# Fitting a helical minibinder to a HEPN domain

A protein surface that mixes charged groups with exposed hydrocarbon poses a chemical problem: a binder must cover the nonpolar patches while replacing the water it strips from the polar ones. The surface considered here, largely helical, belongs to a HEPN domain-containing protein from Bacillota, and the binder is a 73-residue minibinder. All structures and binding outcomes described below are computed, not measured.

Target sequence: MYDTSANRSYYAIFHAARAVLALDGLDFKKHSGVISNFQMRYIKTGIFDKQLSNIIKSAFSLRTESDYEDFYVIAKADVETQVKEADIFYHAISEYIHEKNKKEIRTTTLGAYNS

Starting binder: QNDEEFEYLFEEFKELAKAGKELVKAGKTKEAGDIVSKLADIMSQVADTGDEKLVEKFNRPFDDFEDFIEENQ

The predicted pose of the binder on its target:
Amino acid sequence: MYDTSANRSYYAIFHAARAVLALDGLDFKKHSGVISNFQMRYIKTGIFDKQLSNIIKSAFSLRTESDYEDFYVIAKADVETQVKEADIFYHAISEYIHEKNKKEIRTTTLGAYNS
Amino acid sequence: QNDEEFEYLFEEFKELAKAGKELVKAGKTKEAGDIVSKLADIMSQVADTGDEKLVEKFNRPFDDFEDFIEENQ
């Protein structure tokens, strides 16, 4: 039960990171590529708070442990913390994507003059 | 400077990924998870440089390890 929740939380975080990278025309198939490029382009640059880097790394580690731990019970508190962190991550990303889509429409119009 | 520092780190990174694959083959799942955590921490350090080519270089052995994990689930 709790490993299933950890996997769903991870995939929500992972796909949010993929979506924001897609705004820059980037598509990474592997988890490590998505995570590292999200960190380089959105954390290092200060677009998102370092908290989001910690959230996605923790989710990746917990998801990896869940995949291998048939006999382990993931601590309920750890799973509940990750679900709350996924919500934080998702909302920060969703807000950014919404604002970037508005700017993309305006910039495309103006970019035709500047090119 | 970054090249020399990360040249050493890349060799260690490759050895960690190789060790992780051996741990997966041996069924040592907790130790393999610890390796993933170490690789992720190194990738954060690499990503912090902002160097796309360096990130791509380090991702190759990590991607290979990730493929190995998926094949052995």

The binder's second helix lies across the target's Q39, M40, K57, F60 and T64, while its third meets the target's K30, H31, S32, S36 and R41. Each mutant is built from, and compared with, the working design, meaning the best so far. Its replacements are carried forward only if it improves on that design.

## The second and third helices

A47N+D48R is predicted to destabilize the complex severely. In the second helix, the binder's A47 rests against the target's Q39 and M40, and its D48 grazes the target's K44. The mutant cannot be placed reliably on the target. A larger polar group may crowd the first site, or arginine may repel the lysine at the second.

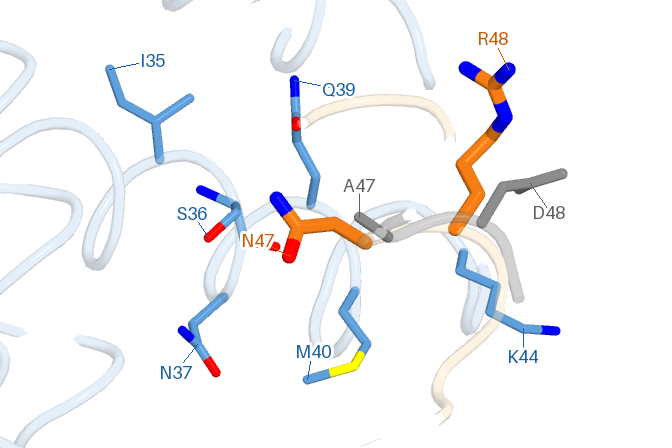
A47N+D48R laid onto the earlier pose near the target's Q39, M40 and K44, with old side chains gray, new ones orange and target residues blue. In every panel, a dashed line is a polar contact in that particular model; only those that persist from model to model count as bonds in the text.

S44H+F62L strongly disfavors binding in the model. The binder's S44 hydrogen bonds to the target's Q39 and K57, and its F62 lies against the target's S32 and F60. No dependable arrangement emerges, perhaps because histidine is too bulky or because leucine cannot cover the area of an aromatic ring.

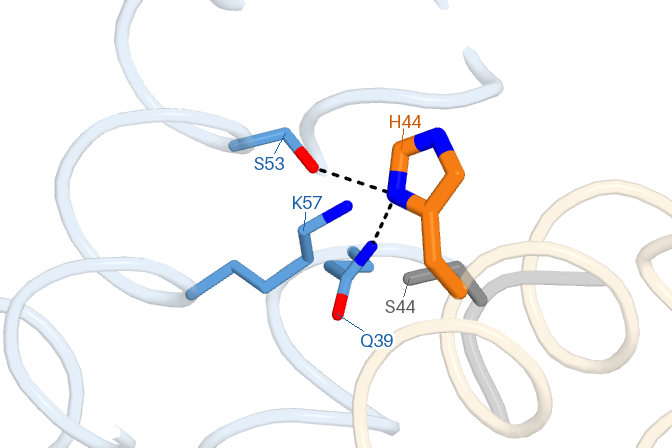
S44H beside the target's Q39, S53 and K57.

In a word, the prediction for A47G+D63E is neutral. Glycine only brushes the target's Q39 and M40, while glutamate, in the third helix, stays against the target's K30 but gives up the hydrogen bond to its S32. A new hydrogen bond from the binder's D48 to the target's Q39 may compensate. The starting binder remains the working design.

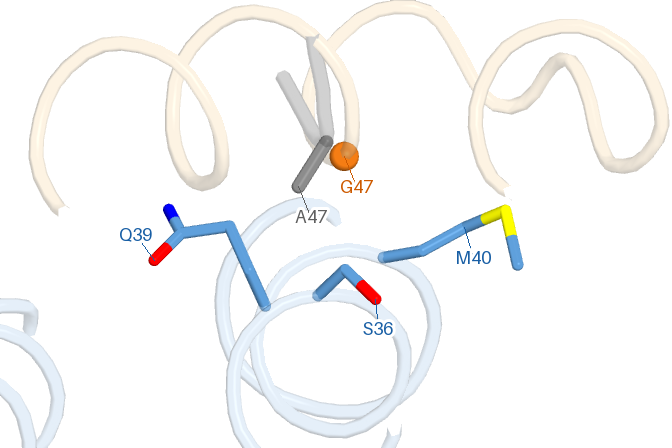
A47G beside the target's S36, Q39 and M40.

The E52D+E70D change hurts predicted binding. The binder's E52 lies along the target's M40 and forms a salt bridge with its R41, whereas the binder's E70 only skims the target's K30 and H31. Both charges are preserved, so the shorter reach of aspartate is a plausible cause, although the mutant's placement is too uncertain to confirm it.

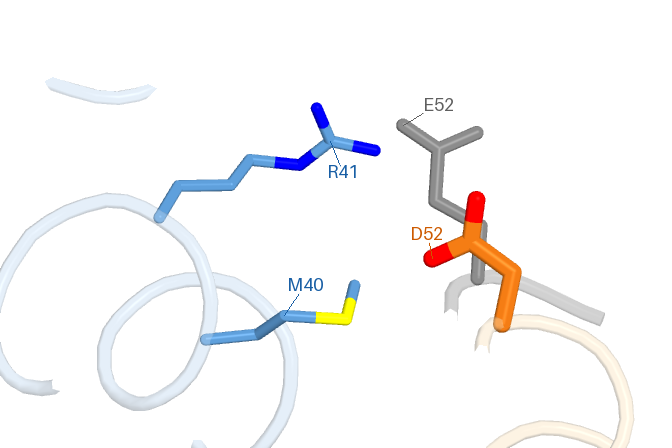
E52D beside the target's M40 and R41.

A47E+F62N is expected to weaken the complex greatly, and it yields no trustworthy model of the interface. It puts a charge where alanine meets the target's Q39 and M40, and an amide where phenylalanine meets the target's F60. Either could be costly, since burying a polar group requires removing its water.

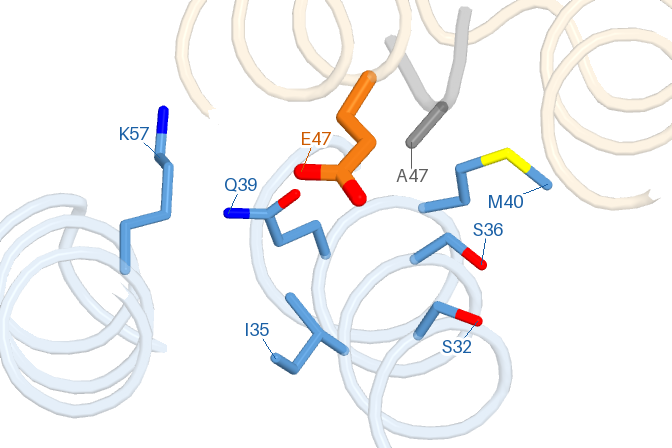
A47E among the target's I35, S36, Q39 and M40.

For the E52R+E70K mutant, predicted binding strength falls sharply. Both replacements reverse a charge, at binder positions facing the target's R41 and K30 respectively. Repulsion from these basic residues is the natural inference, though the model settles on no clear binding mode.

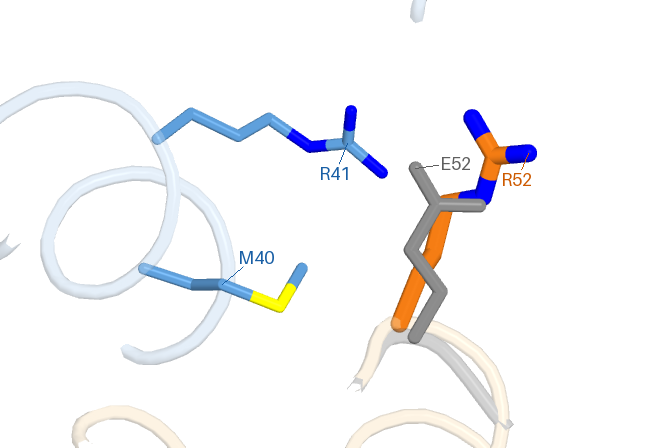
E52R laid onto the earlier pose beside the target's M40 and R41.

The computed outcome of D41Q+D63T is a less stable complex, again of uncertain geometry. The binder's D41 sits at the fringe of the target's K57, and its D63 touches the target's K30 and hydrogen bonds to its S32. Each replacement removes a negative charge near a lysine, which may explain the loss.

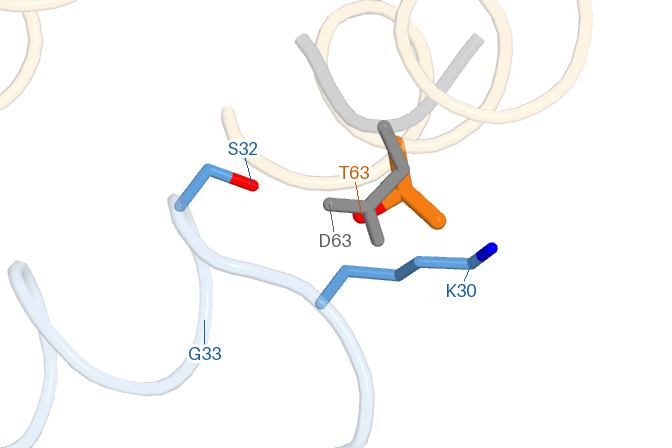
D63T beside the target's K30, S32 and G33.

## The face and edge of the second helix

M43L strongly favors binding in the model. Methionine at this second-helix position makes only glancing contact with the target's S36 and Q39, whereas leucine sits firmly against its S32 and S36. The binder's A47 also settles onto the target's S36, and its D48 hydrogen bonds to the target's Q39 as its S44 loses hydrogen bonds. Branched, less flexible leucine probably lets the helices seat more closely. With just one replacement, the credit is unambiguous, and this mutant becomes the working design.

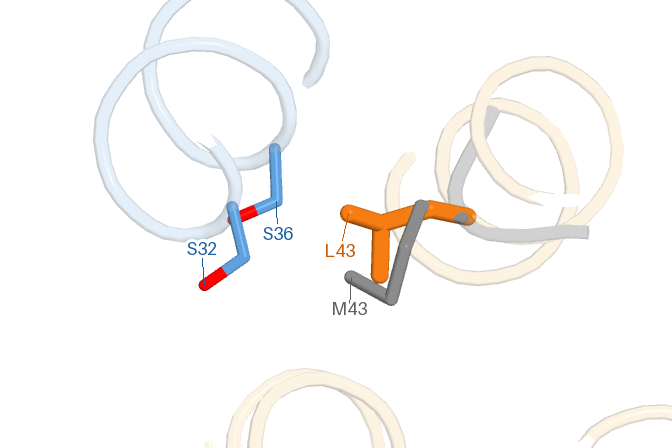
M43L beside the target's S32 and S36.

The predicted verdict on V36S+D51T is much worse. Like the binder's original valine, serine touches the target's F60 and T64, and it adds a hydrogen bond to T64. In the binder's loop, position 51 loses its faint contact with the target's M40. The new bond may be poor payment for the nonpolar surface removed, although the loop replacement could also contribute.

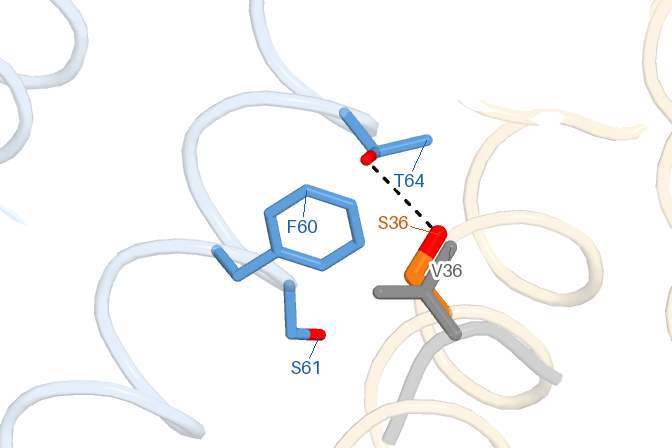
V36S beside the target's F60, S61 and T64.

The T29D+I69M change helps predicted binding. Aspartate, early in the second helix, keeps threonine's contact with the target's Y68 and extends to its E65, while methionine in the third helix lightly touches the target's F60 and T64. Elsewhere, the binder's E70 gains a salt bridge to the target's K30. An acid beside a glutamate is no obvious advantage, so the benefit may be indirect. Both replacements enter the working design.

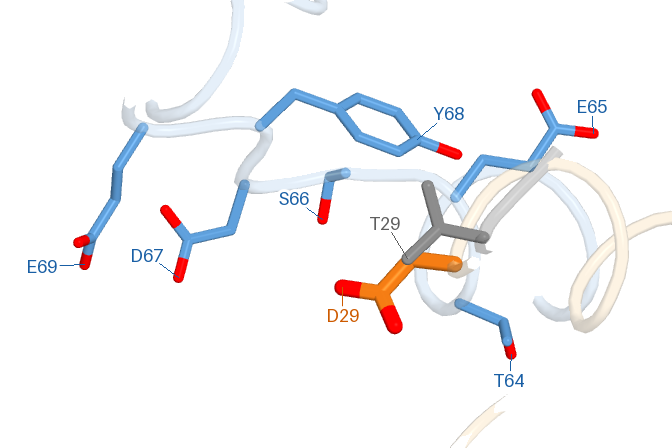
T29D beside the target's E65, Y68 and E69.

S44M+V55I is expected to weaken the complex. Where serine touches the target's Q39, methionine spreads onto its I35, S53, I56 and K57 as well; isoleucine at binder position 55 remains peripheral. However, the binder's L43 leaves the target's S36, and its V36 leaves the target's S61. The added bulk may be prying neighboring contacts apart.

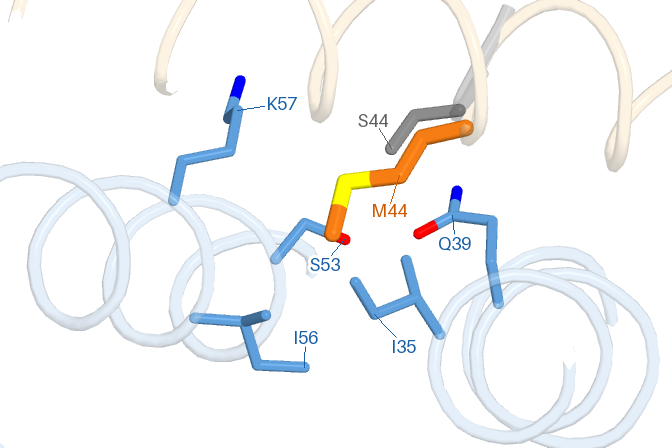
S44M among the target's I35, Q39, S53, I56 and K57.

For the A32L mutant, predicted binding strength declines. Alanine scarcely reaches the target's T64, while leucine presses against both T64 and Y68. The binder's C-terminal end also gains contacts with that tyrosine, but its E66 and E70 lose theirs with the target's K30. Filling this space appears to shift the third helix at a net cost.

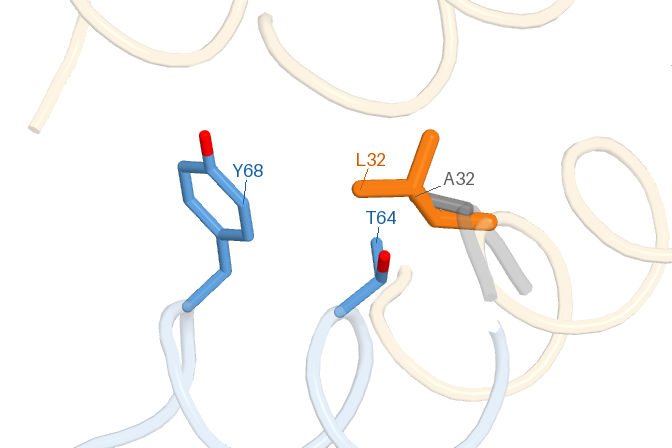
A32L beside the target's T64 and Y68.

## The acidic face of the third helix and its surroundings

V55A+E66Q is predicted to destabilize the complex markedly. The binder's E66 rests on the target's K30 and H31, hydrogen bonding to both the backbone and the side chain of H31. Glutamine turns instead to the target's F60 and R63, and the binder's E70 switches its salt bridge from K30 to that arginine. Binder position 55 stays marginal, so losing the glutamate is the likelier cause.

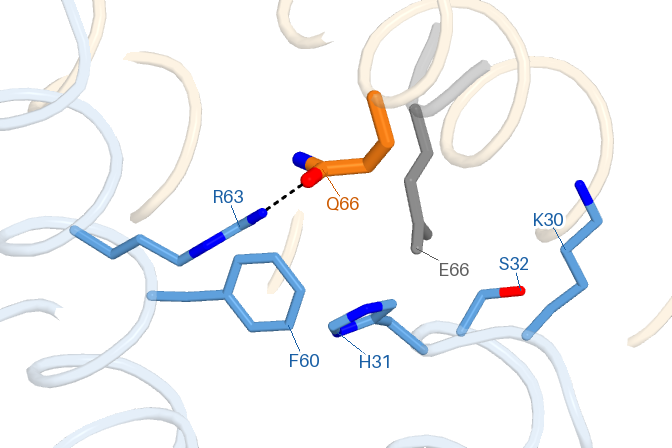
E66Q among the target's K30, H31, F60 and R63.

G33A+E66D disfavors binding in the model. Alanine keeps the backbone hydrogen bond from binder position 33 to the target's S61 and adds contact with the target's E65. Aspartate makes only tenuous contact with the target's H31, F60 and R63, and the binder's E70 again loses its salt bridge to the target's K30. Together with the glutamine mutant, this suggests that position 66 needs both length and charge.

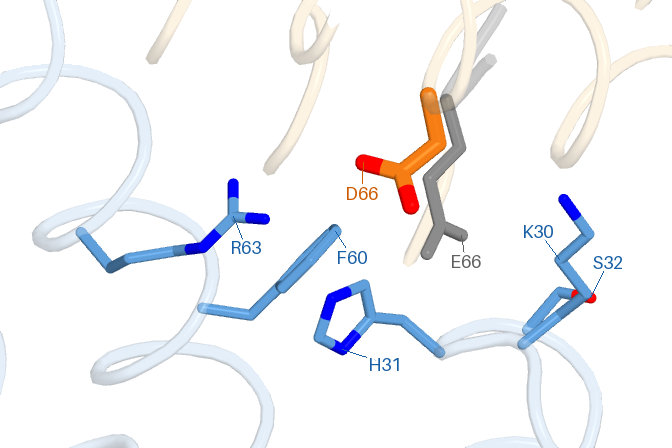
E66D among the target's K30, H31, F60 and R63.

Q45T is best summed up as neutral in its predicted effect. Neither residue at this second-helix position makes lasting contact with the target, so little change is unsurprising. The binder's Q73 picks up the target's Y68 without evident benefit, and the working design keeps Q45.

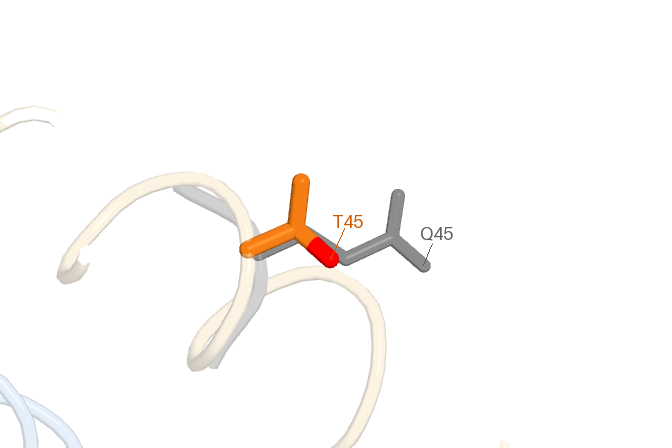
Q45T, with no target residue close enough to be drawn.

The E52A+D63S change hurts predicted binding badly. Alanine still touches the target's M40 but cannot form the salt bridge to its R41. Serine falls back from the target's K30 and loses the hydrogen bond to its S32. Since the mutant carrying D63E tolerates losing that bond, the removal of negative charge seems the better explanation.

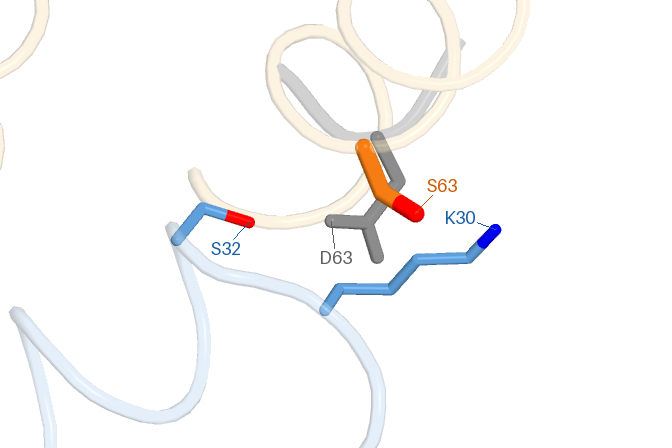
D63S beside the target's K30 and S32.

## The second helix from Q39 to Y68 of the target

S44E+D48E is expected to weaken the complex considerably. Glutamate at binder position 44 gains a salt bridge to the target's K57 and a hydrogen bond to its S53. At position 48, the longer acid abandons the hydrogen bond to the target's Q39 and merely grazes its K44. That loss, or the cost of fitting a larger charged group at 44, may outweigh the new interactions.

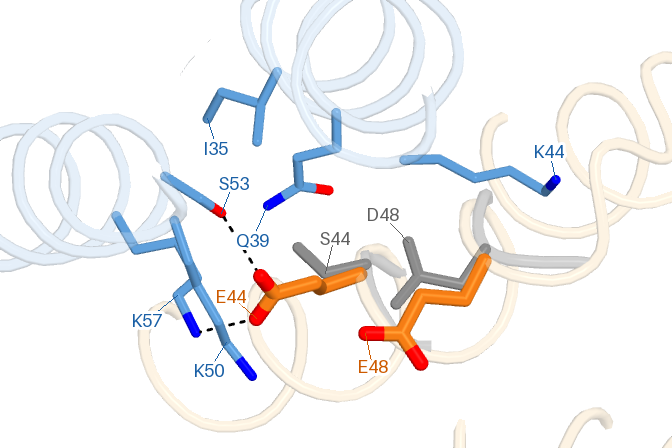
S44E+D48E near the target's Q39, K44, S53 and K57.

For the S44N+E70D mutant, predicted binding strength drops steeply. Asparagine keeps the contact with the target's Q39 and adds a hydrogen bond to its S53. Aspartate pairs with the target's R63 instead of its K30, and the binder's D29 comes close to the like-charged E69 of the target. Every mutant enlarging position 44 fares worse, which suggests limited room, although each carries a second replacement.

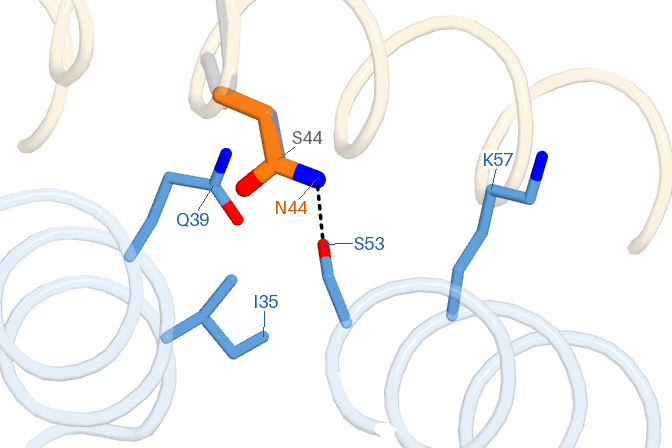
S44N among the target's I35, Q39, S53 and K57.

The computed outcome of D29G+A40L is a more stable complex. Glycine trades side-chain contacts with the target's E65 and Y68 for backbone hydrogen bonds to its Y68 and E69, and the binder's K30 backbone also bonds to that E69. Leucine extends alanine's contact with the target's K57 to its I35 and F60. Removing an acid from an acidic neighborhood and covering a hydrophobic patch are both plausible sources of the gain. Both replacements are retained.

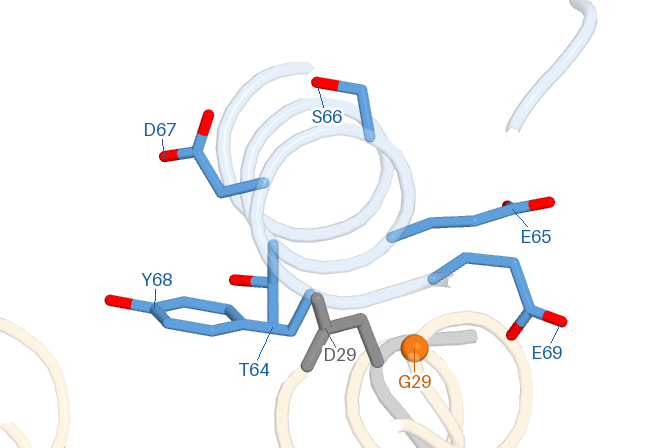
D29G beside the target's E65, Y68 and E69.

## The complete interface

The best design overall carries T29G+A40L+M43L+I69M relative to the start. Its predicted binding is far better, and its interface is modelled with confidence.

Final binder: QNDEEFEYLFEEFKELAKAGKELVKAGKGKEAGDIVSKLLDILSQVADTGDEKLVEKFNRPFDDFEDFMEENQ

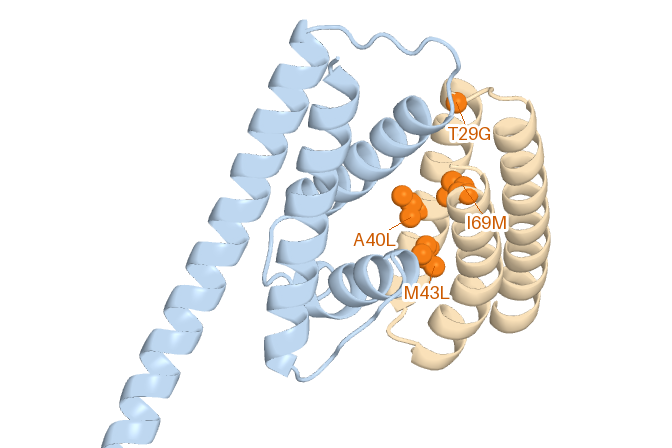
The whole final complex, with the target pale blue, the binder pale orange and side chains that differ from the start as orange spheres.

The predictions favor a nonpolar center on the binder. Leucine at 43, against the target's S32 and S36, has the clearest support. Most other preferences are inferred from paired replacements: V36, L40 and F62 gather around the target's F60, and small residues at binder positions 44 and 47 face the target's Q39 and M40.

Around this center, the predictions favor acids of suitable length: binder E52 for the target's R41, D41 for its K57, D48 for its Q39, D63 and the unvaried D67 for its K30, and E66 for its H31. At the target's acidic edge, the binder's G29 permits close backbone contact, while its V24, M69 and Q73 surround the target's Y68.

The changes to avoid are removing or reversing charges that face the target's basic residues, shortening the glutamates, making the center polar, and adding bulk at binder positions 32, 44 or 47. An extra hydrogen bond or broader contact does not by itself improve predicted binding, particularly when it comes at the expense of contacts already in place.